The target was a bacterial HutD family protein.

Target sequence: MQSINADQVPPQAWRNGGGRTRELLTLPAGTDWKLRVSLADIDADGPFSAFAGVERRFAVVQGAGVRLTFNEGERTLRPGDAPLRFDGAEAPHCTLVNGPTRDLNLMLRGGAGTMRAVQAGEWWHEGFEQRGLFTLVPGRWQTEPMGAGEDRIGHPVAAHTLLWGLPDGPCRFVPDDAAALGGWWLGFSERPA

Starting minibinder sequence: ELDYNDPEDRQYYDYMQERFIAEAKEELAKLGLEYGKKESFKVAEDFADEFEEKNGPLPDFFI

Modelled complex:
Amino acid sequence: MQSINADQVPPQAWRNGGGRTRELLTLPAGTDWKLRVSLADIDADGPFSAFAGVERRFAVVQGAGVRLTFNEGERTLRPGDAPLRFDGAEAPHCTLVNGPTRDLNLMLRGGAGTMRAVQAGEWWHEGFEQRGLFTLVPGRWQTEPMGAGEDRIGHPVAAHTLLWGLPDGPCRFVPDDAAALGGWWLGFSERPA
Amino acid sequence: ELDYNDPEDRQYYDYMQERFIAEAKEELAKLGLEYGKKESFKVAEDFADEFEEKNGPLPDFFI
């Protein structure tokens, strides 16, 4: 299991200077990835990049939100809304609702995947070859079958952390503040089952 | 091809990106534009294409 603190990943400016991206994980490492997880800061209105052959999932993690304009219509996303799934070839135009946002991206080149909001204290059961958790807030995570008794309080994890390679079986995350949006479960399988 | 997660490739990309940003700021200033403002995005992206043709690949960090 890997633990990536997003605050320690150096941000890299976009070519046009309208924002920055932290690439948290690629699987396999490098340009021929099948899975990419990134955190983007959008500072100005502008286009999304196009990614032919890529399926995207996108969530606003911080800020007032974005309005995404696709050929077929508009979608507004705010923190707490369900992640938006779209074809990476659809490079929508982004209009900031009010000021900069921070946004979580999951990109797949083939295979199957998921991005789902954490429900505080609820067990997440979906099975994938590889699974992760991105945290917005500090809290504790745990697995049901592992460490019977001793793991009832869970393992501490800091805010803005990507945990990747979670153990098989049900997982849950309990934020220190149960009212907060805690983060997202991530799943990836290279081949459909 | 270059991989930003490879330390040697990252060093190359960081160098090229810093150089690109510095040169882009100079070129935009000649047009009365500021790097990172939406009015300059198209010009900055066109210059990035020209920079790559002359100097080699830039990282493509994106949303």

All structures and binding outcomes described here were predicted by computation, and none was measured in an experiment.

## Variant 1: positions 4 and 52

The binder was mutated from Y to T at position 4 and from E to D at position 52, and predicted affinity increased. Loop residue Y4 had touched and hydrogen-bonded to target Q12, whereas T4 found no steady partner in this model. In helix 2, the shorter D52 kept the salt bridge to target R15. Binder D3, N5 and L58 also lost interactions, so the contacts did not explain the gain. Both mutations were carried forward in the new incumbent, the best design so far.

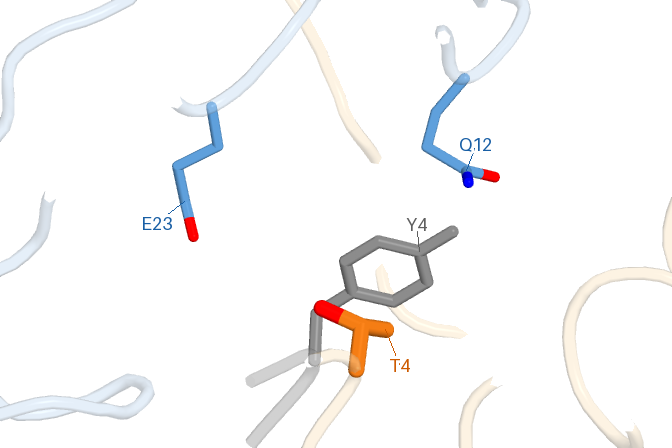
Y to T at position 4 is shown with target Q12 and E23, with the old side chain gray, the new one orange and target residues blue. Throughout, dashed lines are the polar contacts of just the one model drawn; some don't hold up in repeat predictions, and the text doesn't count them.

## Variant 2: position 61

Mutating F to T at position 61 increased predicted affinity. In the binder's C-terminal loop, F61 had simply rested against target Q12. T61 kept that contact, added a hydrogen bond to Q12, and engaged target T21 through packing and a backbone hydrogen bond. A small polar side chain probably suited these polar neighbors better than a phenyl ring. This variant became the incumbent.

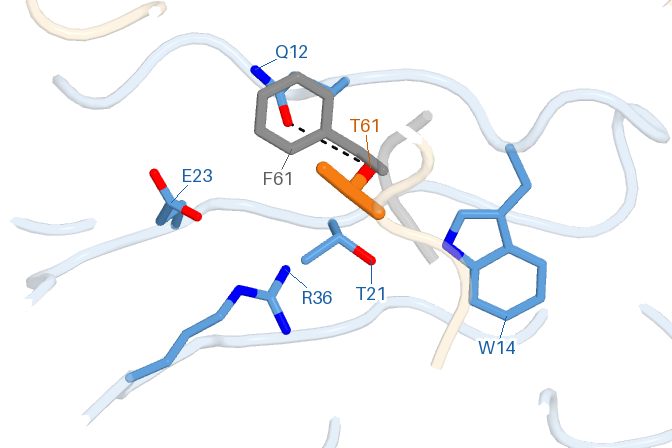
F to T at position 61 is shown with target Q12, W14, T21, E23 and R36.

## Variant 3: position 38

K to E at position 38, in helix 2, produced a large increase in predicted affinity. K38 had formed a salt bridge with target D45. Despite the like charge, E38 settled against target D45, G46 and H93 and hydrogen-bonded to H93. Nearby, binder F41 traded target A44 for P47, while binder Y13 replaced Q17 in bonding to the backbone of target A13. The closer fit apparently outweighed the repulsion, perhaps because salt bridges exposed to water often contribute little. E38 joined the incumbent.

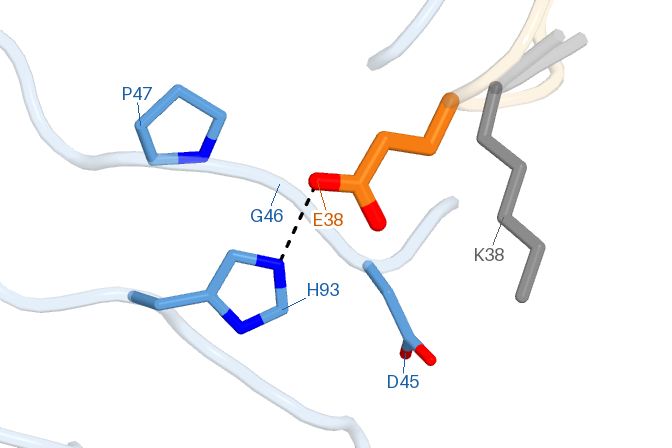
K to E at position 38 is shown with target D45, G46, P47 and H93.

## Variant 4: position 36

With G to A at position 36, predicted affinity decreased sharply. This loop glycine had only grazed target N16, G17, G18 and A44, and the variant could not be placed reliably on the target. The loop may have needed glycine's small size or its access to unusual backbone angles. The incumbent kept G36.

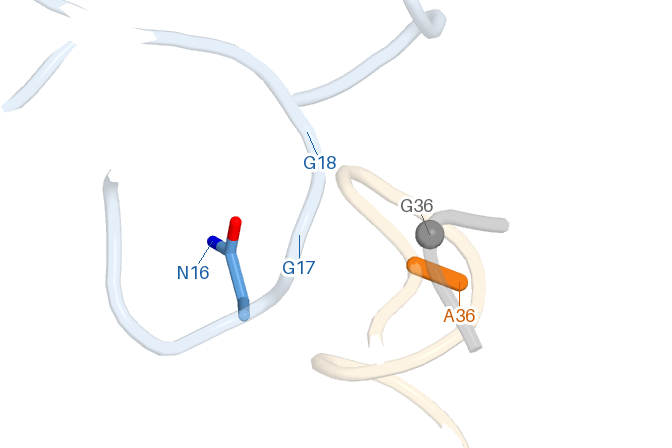
G to A at position 36 is laid onto the incumbent's pose beside target N16, G17 and G18.

## Variant 5: position 38

Changing E to R at position 38 greatly decreased predicted affinity. R38 still touched target D45 but lost G46 and H93, and binder F41 came away from target P47. A positive charge looked like the natural partner for D45, yet the long arginine seemed unable to reproduce glutamate's fit. The mutation was dropped.

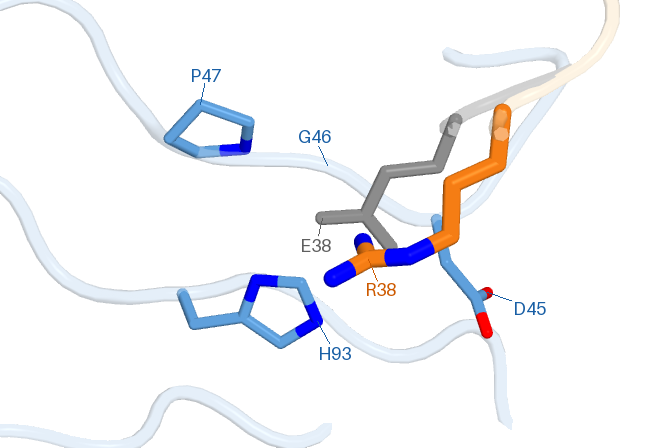
E to R at position 38 is shown with target D45, G46, P47 and H93.

## Variant 6: positions 37 and 38

This variant combined K to T at position 37 with E to K at position 38, and predicted affinity decreased steeply. Loop position 37 had no lasting target contact with either side chain. K38 restored the salt bridge to target D45 but gave up G46 and H93, and binder F41 again lost target P47. Given variant 3, the return to lysine was the likelier cause. The incumbent stood.

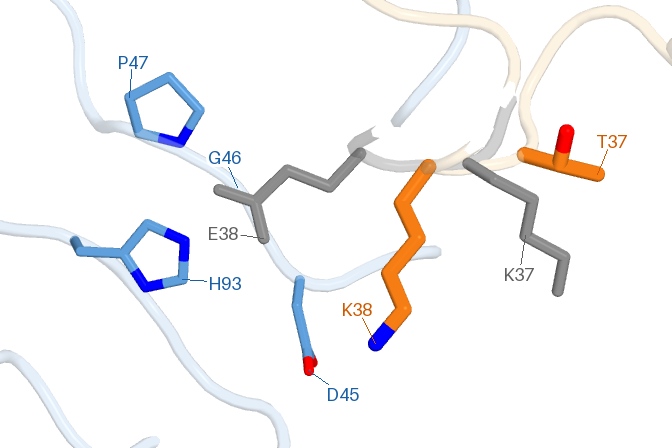
E to K at position 38 and K to T at position 37 are shown with target D45, G46, P47 and H93.

## Variant 7: positions 13 and 41

Y to I at position 13 and F to W at position 41 together left predicted affinity essentially unchanged. In helix 1, I13 lost tyrosine's hydrogen bond to the backbone of target A13 and only brushed Q12. In helix 2, the larger W41 still covered target N16, G18 and P47 and also reached W14, D45 and G46. Gains and losses may have cancelled, or neither mutation mattered much. Neither was kept.

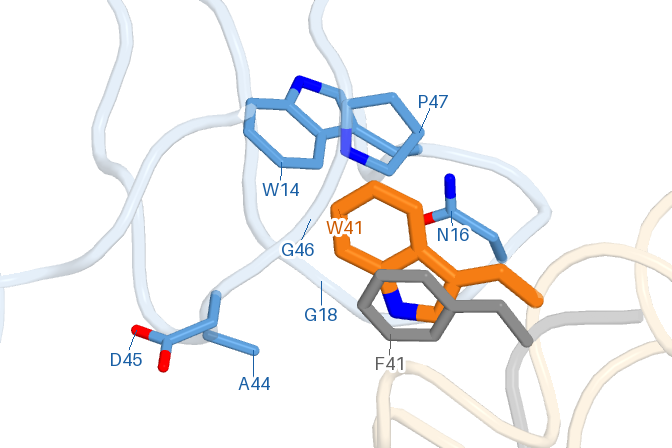
F to W at position 41 is shown with target W14, N16, G18 and A44 through P47.

## Variant 8: positions 38 and 58

Pairing E to L at position 38 with L to A at position 58 brought a large decrease in predicted affinity. L38 lay against target D45 and H93 but missed G46, and its nonpolar side chain could not hydrogen-bond to H93. In the C-terminal loop, A58 scarcely reached target R15, against which L58 had packed. Either loss could have contributed, and the incumbent was retained.

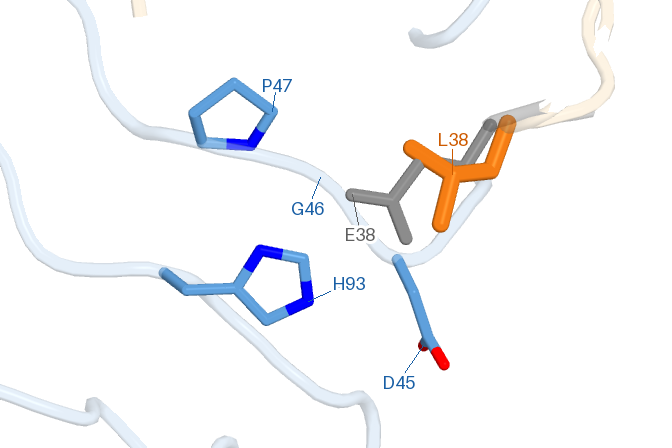
E to L at position 38 is shown with target D45, G46, P47 and H93.

## Variant 9: positions 13 and 38

After Y to L at position 13 and E to Q at position 38, predicted affinity decreased greatly. L13 lost contact with target Q12 and A13. Q38 kept the hydrogen bond to target H93 but no longer touched G46, and binder F41 lost target P47. Since variant 7 had tolerated replacing Y13, albeit alongside another mutation, glutamine was the stronger suspect. This suggested that a hydrogen bond to H93 was not enough by itself. The variant was discarded.

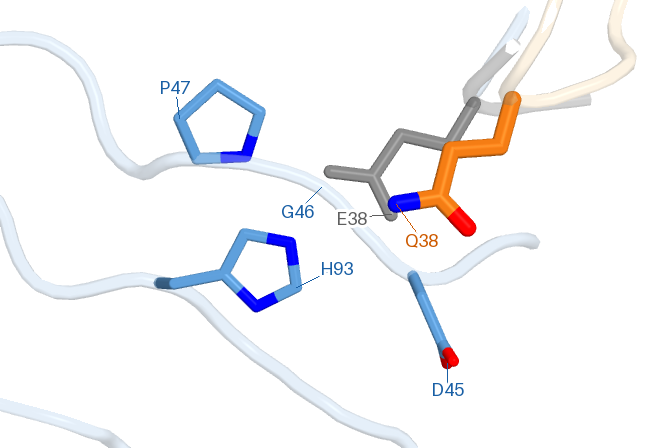
E to Q at position 38 is shown with target D45, G46, P47 and H93.

## Variant 10: position 60

D to T at position 60 made no appreciable difference to predicted affinity. Both side chains at this loop position only skimmed target Q12 and R15, so the negative charge was probably doing little for the interface. The incumbent kept D60.

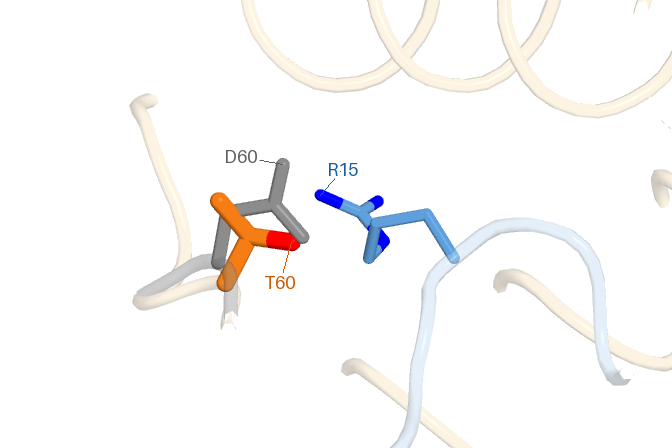
D to T at position 60 is shown with target R15.

## Variant 11: position 38

The mutation E to F at position 38 strongly decreased predicted affinity. No dependable binding arrangement emerged, so the new contacts could not be read. A bulky nonpolar ring was plausibly a poor match for the site beside target D45, G46 and H93 that glutamate had occupied. E38 stayed.

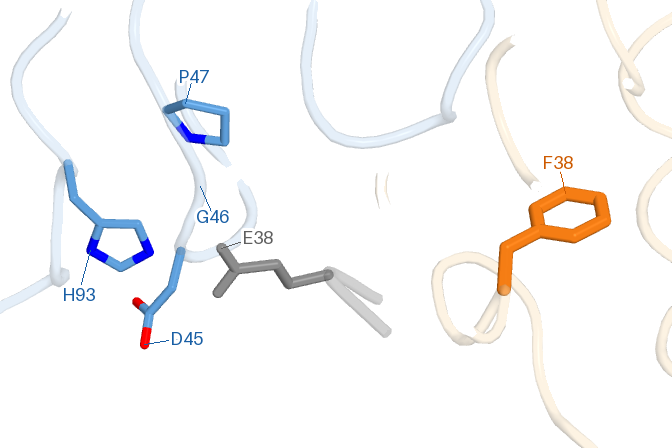
E to F at position 38 is laid onto the incumbent's pose beside target D45, G46, P47 and H93.

## Variant 12: positions 38 and 62

When E to R at position 38 accompanied F to Y at position 62, predicted affinity decreased by a wide margin. R38 again lost target G46 and H93. In the C-terminal loop, Y62 kept the backbone hydrogen bond to target T21 and the contact with F51, but exchanged R36 for S49. Arginine alone had been very costly in variant 5, so the effect of tyrosine could not be judged. Both mutations were dropped.

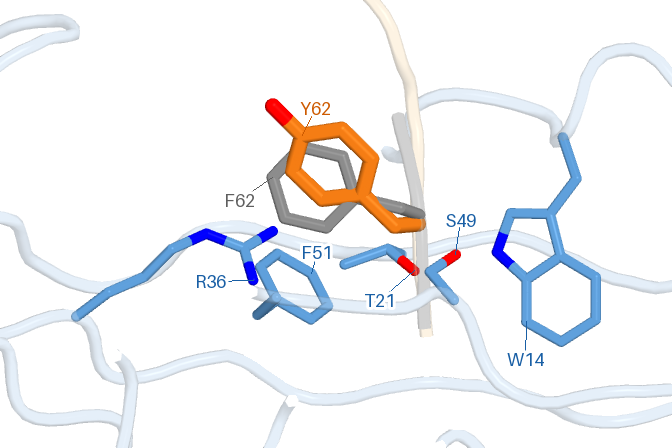
F to Y at position 62 is shown with target W14, T21, R36, S49 and F51.

## Variant 13: positions 35 and 41

Y to V at position 35 with F to Y at position 41 led to a steep decrease in predicted affinity. Loop residue Y35 had lain across target N16 and G17 and hydrogen-bonded to the backbone of R15 and G17, whereas the short, nonpolar V35 hardly reached N16. Y41 gained a hydrogen bond to the backbone of target D45 but lost G18, and binder E45 lost its hydrogen bond to target N16. Removing Y35 was a plausible cause, though it was not tested alone. The incumbent remained.

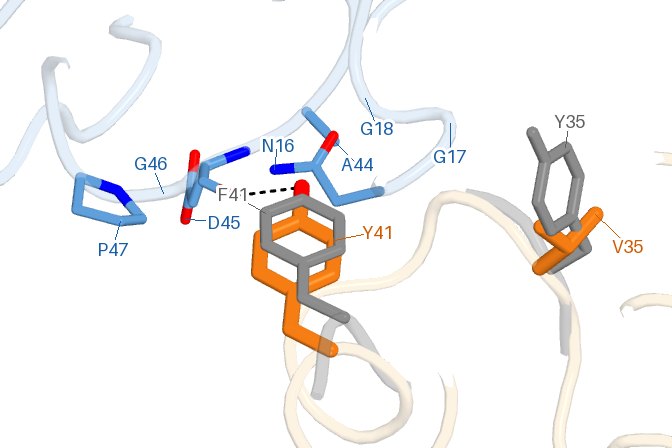
F to Y at position 41 and Y to V at position 35 are shown with target N16 through G18 and A44 through P47.

## Variant 14: positions 44 and 52

Helix 2 received A to T at position 44 and D to Y at position 52, and predicted affinity decreased sharply. T44 still touched target N16. Y52 leaned on target R15 without a salt bridge, which binder D49 supplied instead. Binder F20 and Y35 lost interactions with R15, and Y35 also came off N16. The larger side chains may have crowded this target loop, but their effects could not be separated. Neither was adopted.

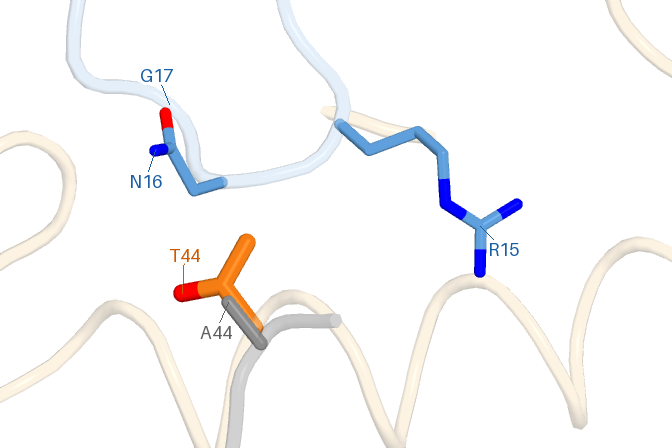
A to T at position 44 is shown with target R15, N16 and G17.

## Variant 15: positions 10 and 62

With R to M at position 10 and F to S at position 62, predicted affinity held about level. In helix 1, M10 lost arginine's hydrogen bond to the backbone of target P11 and most of its contact with P10. S62 gave up packing against target R36 and F51, but kept the backbone hydrogen bond to T21 and added a hydrogen bond to S49. The backbone at position 62 may therefore have mattered more than the ring. The incumbent was unchanged.

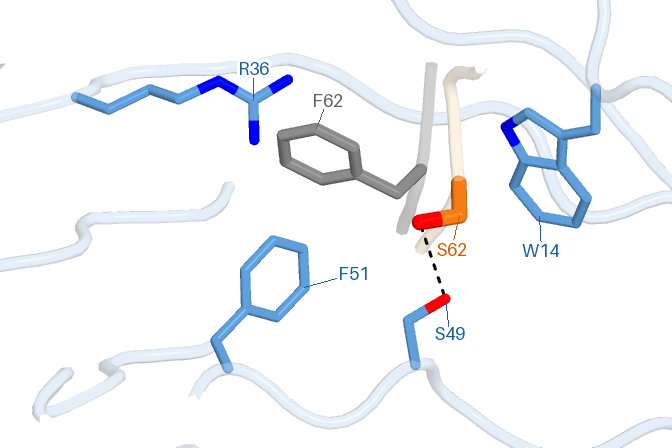
F to S at position 62 is shown with target W14, R36, S49 and F51.

## What the predictions favored

Variant 3 was the best design overall, with a confidently modelled interface and a large increase in predicted affinity over the start. It carried Y to T at position 4, K to E at position 38, E to D at position 52 and F to T at position 61.

Final binder sequence: ELDTNDPEDRQYYDYMQERFIAEAKEELAKLGLEYGKEESFKVAEDFADEFDEKNGPLPDTFI

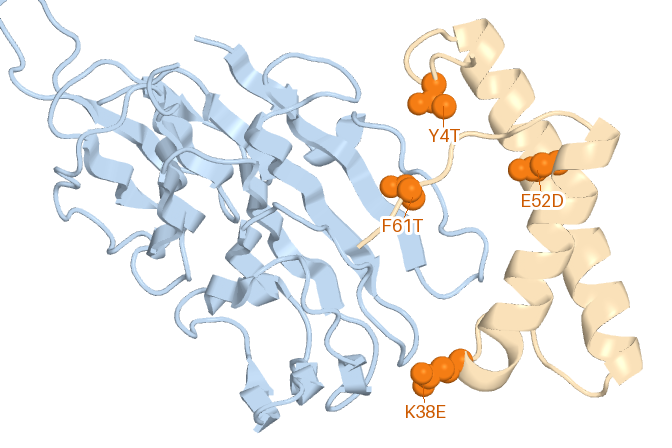
The final complex is shown with the target pale blue, the binder pale orange and the side chains that differ from the start as orange spheres.

The clearest preference was for glutamate at binder position 38, fitted against target G46 and H93 despite the nearby D45. Around target R15 through G18, the predictions favored glycine at binder position 36 and, on the less direct evidence of paired mutations, tyrosine at 35, an aromatic ring at 41, a small residue at 44 and an acidic one at 52. In the binder's tail, the small polar T61 was preferred to phenylalanine beside target Q12 and T21. Binder I63, never varied, supplied nonpolar packing against target W14, A40, I42 and F48.

Binder positions 10, 13, 60 and 62 appeared more forgiving. The predictions argued against enlarging G36, against the paired mutations that removed Y35 or added bulk at 44 and 52, and most consistently against replacing E38, even with a positive residue that complemented the neighboring target charge.